Side-chain edits in a minibinder against a Vitis beta-barrel protein

The target is the Retrovirus-related Pol polyprotein from transposon TNT 1-94-like beta-barrel domain-containing protein, from Vitis.

Target sequence: MGAGLGAGSRGPSPGFFTKANTGVKMRTSRDDWIVDSGASMHVCGNIRAFNYYTPMEKGKNGAVLVGDSTPLPVVGKGQVILKLTSSNILILNDVFYVPNIGRNLISVYLLGKAGIRVLFDFDKTFLIKNNIFMGKGYCYEGVYILECREVFTRNIPRLI

Starting binder sequence: LIEQIEEAIKQIGNAPEGELLKLETKLLDLLQEALQRAQAISEEKEEKASEQVDKIIKIVMPDPYNYGKNAPKLKKAIDELAKILN

Co-folded model of the target and the binder:
Amino acid sequence: MGAGLGAGSRGPSPGFFTKANTGVKMRTSRDDWIVDSGASMHVCGNIRAFNYYTPMEKGKNGAVLVGDSTPLPVVGKGQVILKLTSSNILILNDVFYVPNIGRNLISVYLLGKAGIRVLFDFDKTFLIKNNIFMGKGYCYEGVYILECREVFTRNIPRLI
Amino acid sequence: LIEQIEEAIKQIGNAPEGELLKLETKLLDLLQEALQRAQAISEEKEEKASEQVDKIIKIVMPDPYNYGKNAPKLKKAIDELAKILN
């Protein structure tokens, strides 16, 4: 279940809809990861980024609502592992695969549940775990982009 | 910490495919804890630890059942990580 929302998100299953806070123009790179306080789930548009992947059950697909409520289908979910420019590892579990999403989204809500504090300080954002710096990002055209060095990948995700 | 990393790697090598996600996530969490411990000591130690953590991940995760040729490199990376944290 992914997506940020200024209003409440919908439940995860079955036939769920999850809104993402992507109404701001964000077309700098499809590989960017947006730190999104309005997203209830992590979302990724690149299947090759997934370490593990499971397709959604037939007939149980949800959607991510972007911009002015355009539904983009959720095709599956999996795990994405990011190596940040700080050299720390950020493990994103239950990331929704949405091939038509414009940019990848990281849910501030889910980071908080994983014990990662997110600070927004003017044009920068910081991830902190156990009171220790974990990563940083910068604001570009109204959104906060997390600084990532690479995605740990198997070239083809392991299906489960 | 280092003992936990070694045990996690052993468990991965002996696990059925259906358990790999959980066990690899456990290993990654332990490796991230090692990185944070090194960072708490110094920036230099964090950089050295990051190099070893990358080696461990790149040896274990692509081939969790058959990293035998790389077993000496894996042991060396774990030993180096242990030195960094002590």

Every structure and binding outcome described here comes from computation rather than experiment.

The first variant, L21->P, is predicted to be harmful. In the binder's second helix, L21 rests against target Y52, Q79 and I160, whereas proline reaches only Y52 and I160. Proline also lacks the amide hydrogen that helical hydrogen bonding requires, so backbone strain may add to the loss of packing. The starting design remains the baseline, the best design so far.

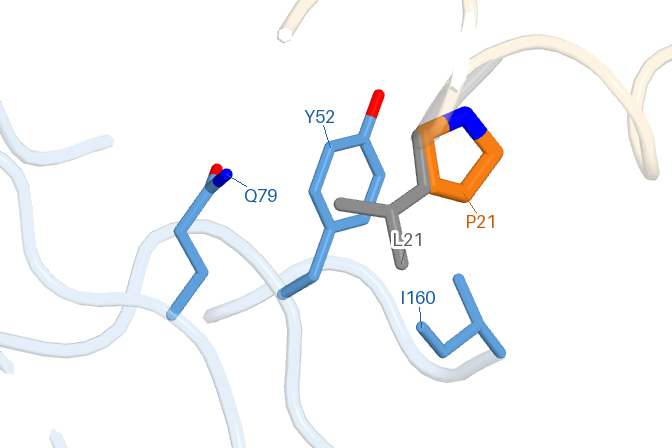
L21->P with target Y52, Q79 and I160, showing the old side chain in gray, the new one in orange and target residues in blue. Throughout, dashed lines are the polar contacts of just the one model drawn; the text goes by what most predictions agree on, which may be fewer bonds.

With Q36->K, further along the same helix, predicted affinity is much lower. Q36 lies against target I132, but the lysine variant cannot be placed reliably on the target, so its contacts are unknown. One possible cause is that a positive charge is poorly suited to a spot near hydrophobic I132 and positively charged target K129.

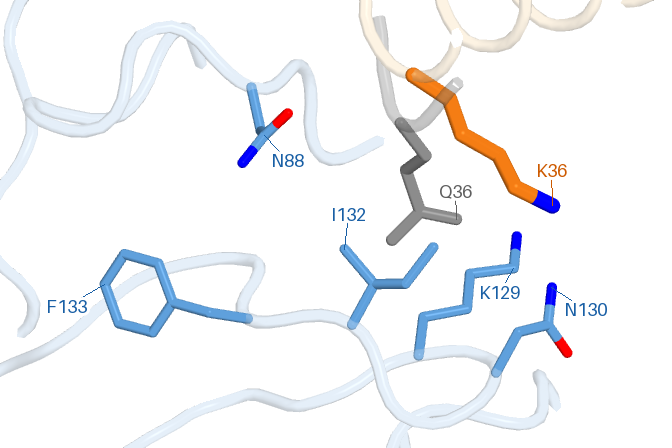
Q36->K with target N88, K129, N130, I132 and F133.

The combination I57->A/K58->M/P62->A is predicted to be very harmful. In the baseline, I57 and K58 of the third helix both lean on target F152, while P62, in the following loop, grazes target R154. The variant has no dependable binding arrangement. Reduced cover over the F152 ring is a plausible cause, although the edits cannot be judged separately.

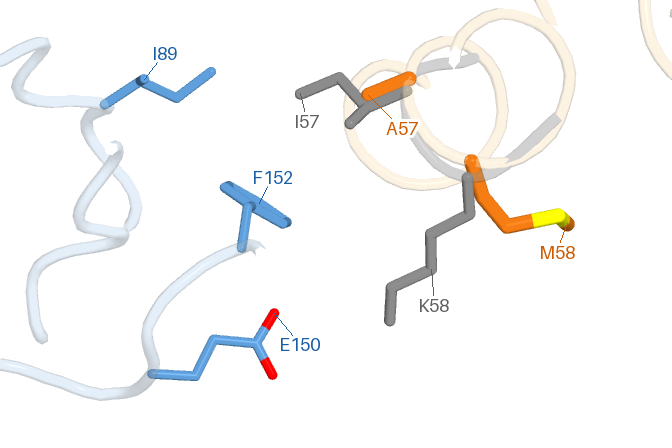
K58->M and I57->A, overlaid on the earlier design's pose, with target I89, E150 and F152.

L20->T lowers predicted affinity. This second-helix leucine only brushes target Y52 and R158, and threonine makes no lasting contact. So slight a contact hardly explains the result, and the weaker helix preference of threonine, which branches close to the backbone, may contribute.

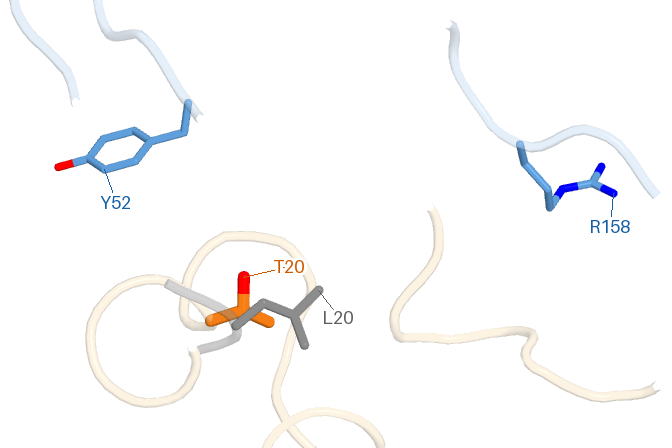
L20->T with target Y52 and R158.

A40->I is predicted to be helpful. Alanine at this point in the second helix has no persistent contact with the target, whereas isoleucine reaches target I132. The gain probably comes from burying these hydrophobic side chains against each other. This variant becomes the baseline.

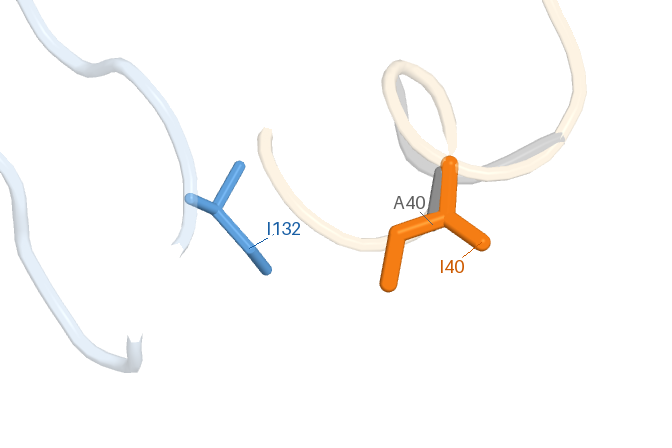
A40->I with target I132.

Predicted affinity is essentially unchanged by Y67->F. Neither ring at this binder loop position engages the target steadily, so the tyrosine hydroxyl has no evident role in binding. Elsewhere, the salt bridge from binder K58 to target E150 disappears without apparent cost. The edit is not retained.

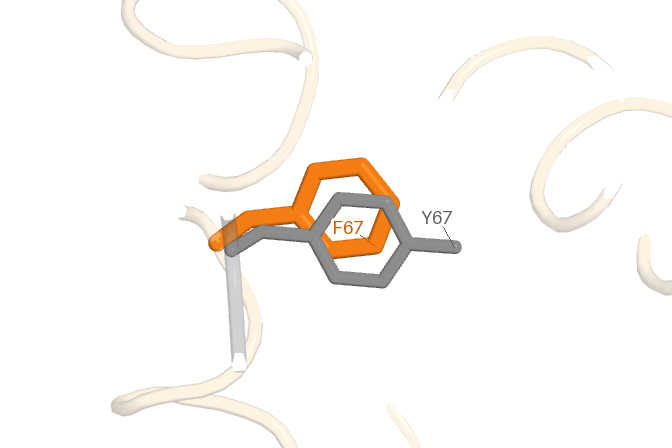
Y67->F, with no target residue close enough to be drawn.

For E46->H/P72->G/A82->G, predicted affinity is higher. In the third helix, E46 barely reaches target S86 and N88, while histidine forms a hydrogen bond to N88. Positions 72 and 82, in the fourth helix, stay clear of the target before and after, and binder M61 gains packing against target I81. The histidine is the most direct explanation, but no variant isolates it. All three edits join A40->I in the new baseline.

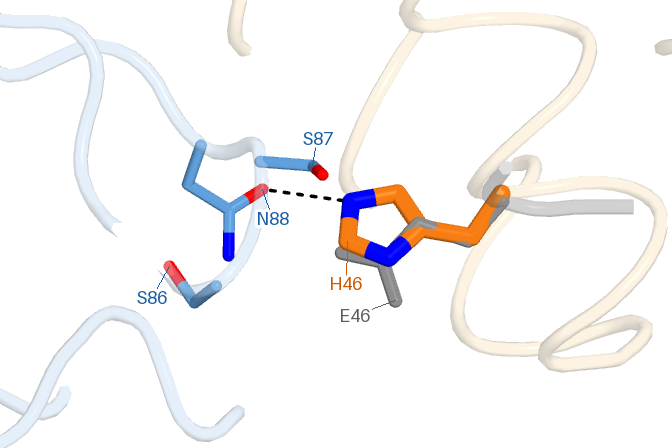
E46->H with target S86, S87 and N88.

E47->V is predicted to be harmless. The third-helix glutamate hydrogen-bonds to target S87, which valine cannot do with its side chain, and binder D54 also loses its packing against target K83. The S87 bond seems to be worth little, perhaps because water can satisfy these polar groups equally well.

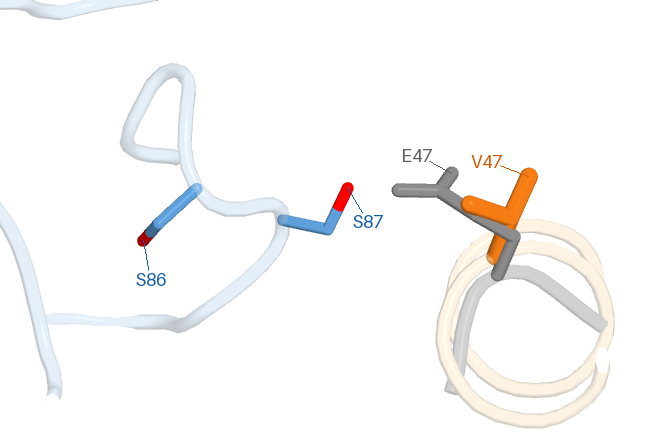
E47->V with target S86 and S87.

Reversing the charge with E47->R leaves predicted affinity about where it was. Arginine gives up the bond to target S87 and finds no stable partner in its place, which suggests that the target does not depend on a negative charge here.

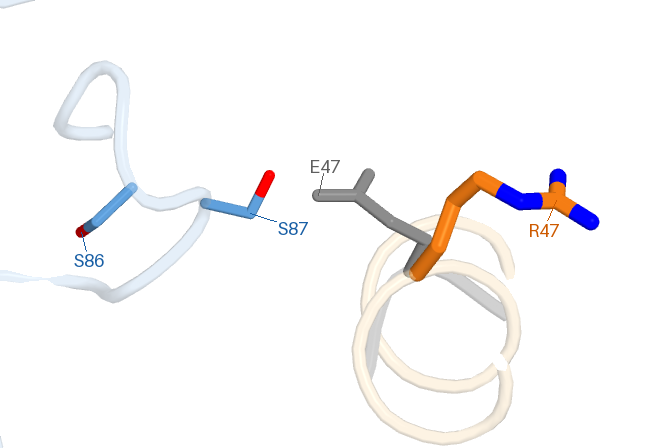
E47->R with target S86 and S87.

E47->K is likewise predicted to be harmless. Lysine also fails to keep the bond to target S87 or make another lasting contact. Position 47 thus appears to tolerate acidic, basic and hydrophobic side chains, and the baseline keeps its glutamate.

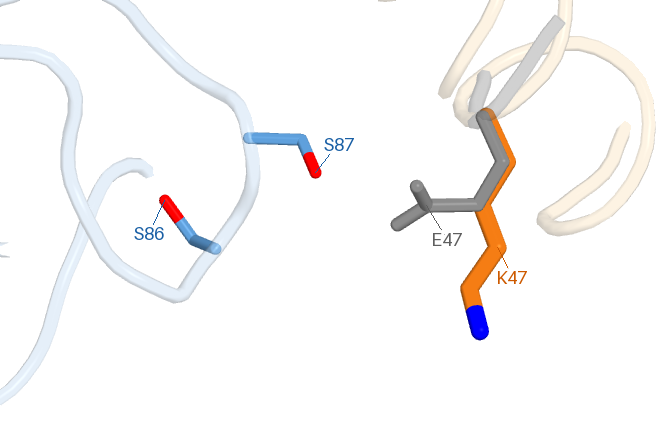
E47->K with target S86 and S87.

The variant L20->I/E47->L/D54->A has lower predicted affinity. L20, which in this baseline packs against target R158, gives way to an isoleucine that only skims target Y52, and L47 scarcely meets target S87. In the third helix, A54 keeps the aspartate's contact with target F152 but loses its packing and salt bridge with target K83. Binder S50 trades its hydrogen bond to K83 for one to the S87 backbone, while binder L35 and I57 gain contact with target N88 and I89, respectively. Given the tolerance at position 47, the losses at K83 and R158 are the likelier causes.

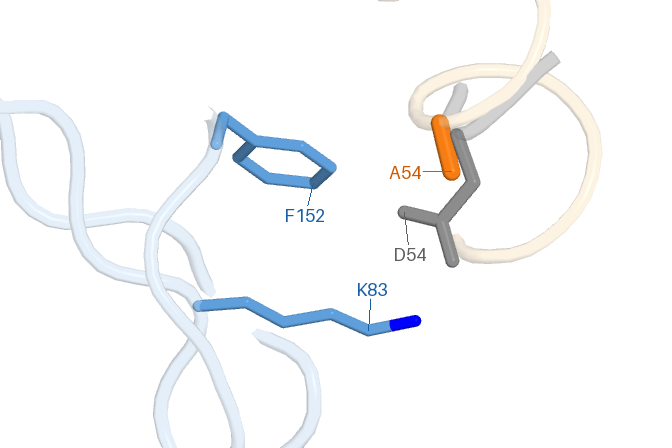
D54->A with target K83 and F152.

L21->I/L35->I/M61->S is predicted to be harmful. I21 keeps target Y52 but exchanges Q79 for I160, and I35, in the second helix, shifts from target I89 to N88. At the end of the third helix, S61 retains the backbone hydrogen bond to target R154 and adds a bond to target N51, but loses methionine's packing on target I81. Binder S50 gains contacts with target K83 and S87, while binder Q39 loses its bond to N88. The new polar contacts may not repay the lost packing, though no single edit can be blamed.

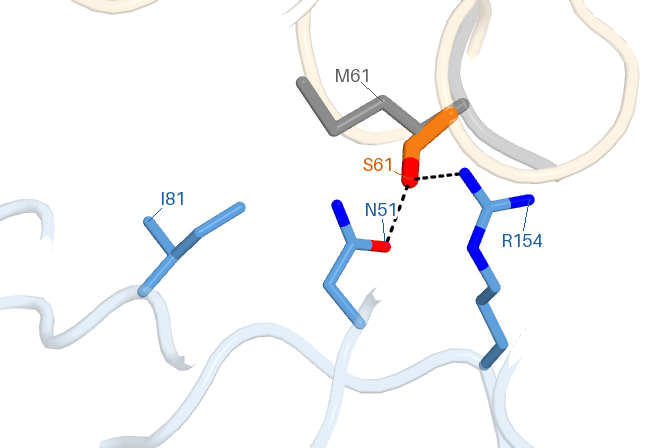
M61->S with target N51, I81 and R154.

L20->F makes little difference to predicted affinity. The ring preserves leucine's packing against target R158 and also reaches target Y52. There is evidently room for a larger hydrophobic side chain in the model, but the added contact brings no clear benefit, and the baseline keeps leucine.

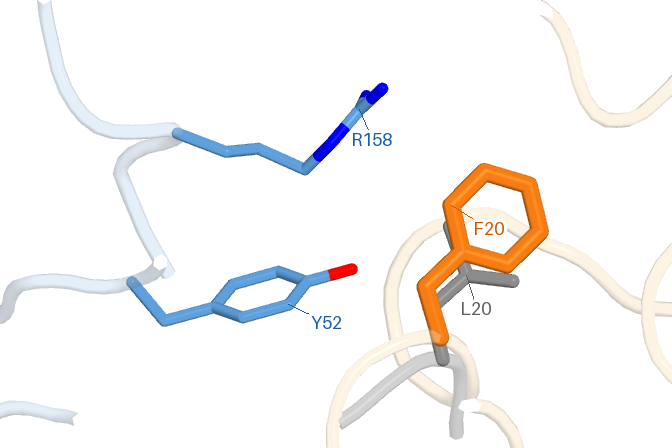
L20->F with target Y52 and R158.

Predicted affinity falls with E24->W/L28->M/M61->Y. In the second helix, E24 packs against and hydrogen-bonds to target Y52 and forms a salt bridge with target R154. Tryptophan keeps the packing, touches target I81 and bonds to target Q79, but forfeits both original polar interactions. M28, like leucine, covers target I81 and I91. Y61 leaves I81 for target N51, T153 and R154, keeping its backbone bond. Binder L20 gains contact with Y52, and binder D54 loses target F152. The added bulk may be a poor exchange for the glutamate's polar pairing, although its share of the effect is unresolved.

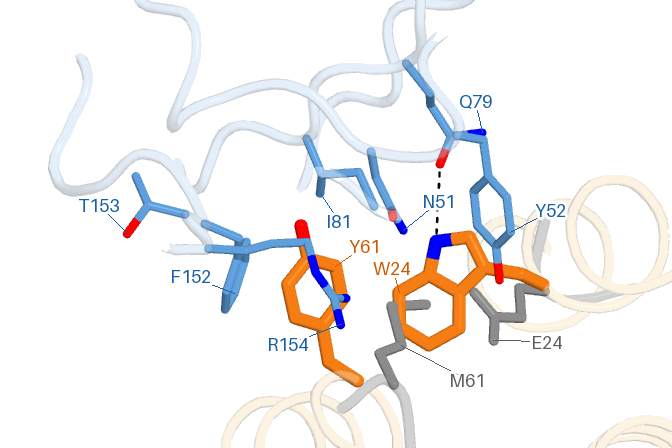
M61->Y and E24->W with target N51, Y52, Q79, I81, F152, T153 and R154.

On its own, M61->L is predicted to be harmless. Leucine loses the packing against target I81 but keeps the hydrogen bond to target R154, which is made by the binder's backbone. The I81 contact therefore seems dispensable, and its loss alone is unlikely to explain the serine and tyrosine variants. The baseline retains methionine.

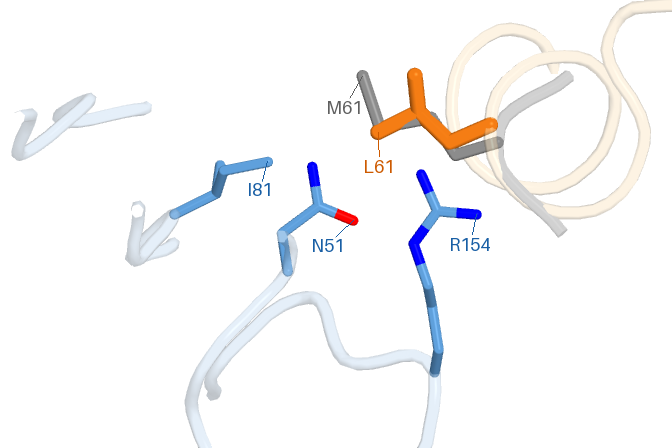
M61->L with target N51, I81 and R154.

With L35->N, predicted affinity holds roughly steady. Leucine sits against target I89, whereas the polar asparagine only grazes target S87, N88 and I89, and binder S50 loses its bond to target K83. Neither lost contact appears essential, and the baseline is unchanged.

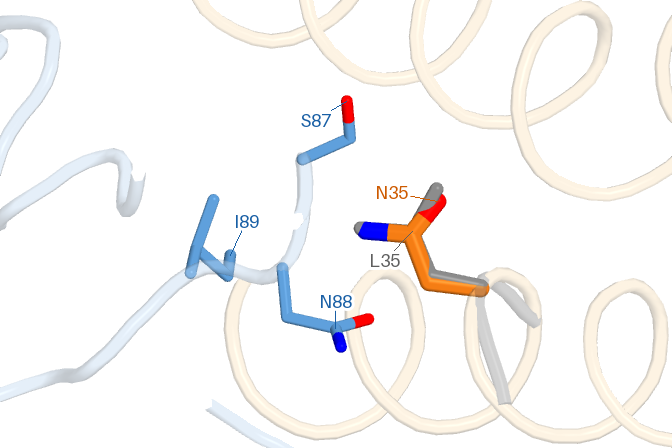
L35->N with target S87, N88 and I89.

L21->I/Q32->I/I57->V is predicted to be strongly harmful. I21 again loses target Q79, lying instead against target Y52, R158 and I160. In the second helix, Q32 hydrogen-bonds to target N88 and the I89 backbone and packs against N88 and M134, while isoleucine offers only packing on target I89 and I91. V57 still meets target F152, but binder E24 loses both its bond and its packing with Y52. Removing the glutamine's hydrogen bonds and disturbing the Y52 region could both contribute.

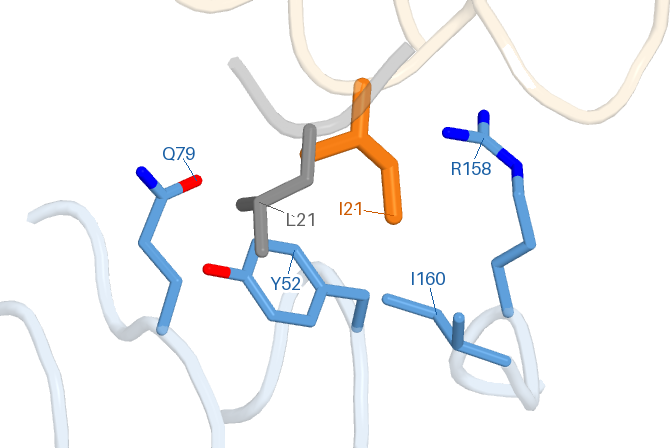
L21->I with target Y52, Q79, R158 and I160.

The best design overall carries A40->I/E46->H/P72->G/A82->G. Its predicted affinity is much higher than that of the starting design, and its interface is modelled with confidence.

Final binder sequence: LIEQIEEAIKQIGNAPEGELLKLETKLLDLLQEALQRAQIISEEKHEKASEQVDKIIKIVMPDPYNYGKNAGKLKKAIDELGKILN

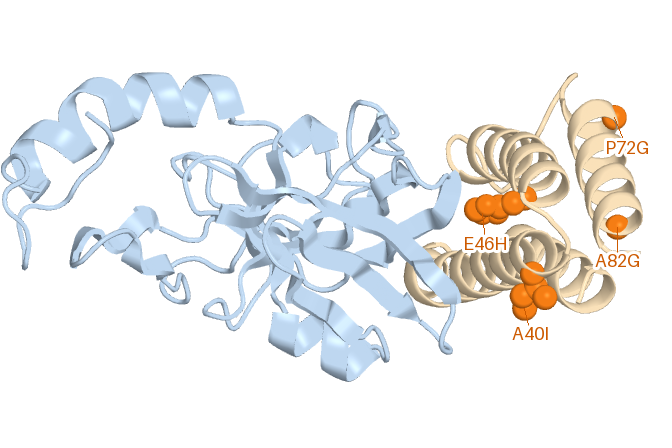
The final complex, with the target in pale blue, the binder in pale orange and side chains that differ from the start as orange spheres.

The predictions favor a binder whose second and third helices combine hydrophobic packing with well-placed polar groups. Leucines at binder positions 21 and 28 cover the target's strand residues Y52, Q79, I81 and I91, and isoleucine at 40 reaches I132, the only gain traced to a single edit. Leucine or phenylalanine at 20 suits target R158, and binder I57 and K58 cover target F152.

Among the binder's polar residues, the favored arrangement keeps E24 paired with target Y52 and R154, Q32 with N88 and the I89 backbone, and D54 with K83, and places H46 against N88. Support for each comes from combined edits and is less certain. Binder Q36 hydrogen-bonds to target N130 and the K129 backbone in the final model, and untested binder E17, T25 and Q39 pair with target R158, Q79 and N88, respectively. Positions 35, 47, 61 and 67 tolerate the single edits tried.

The predictions disfavor proline at 21, threonine at 20 and especially lysine at 36. They also argue against combinations that strip side-chain bulk from around target F152, or that replace the polar residues at binder positions 24, 32 or 54 with hydrophobic ones.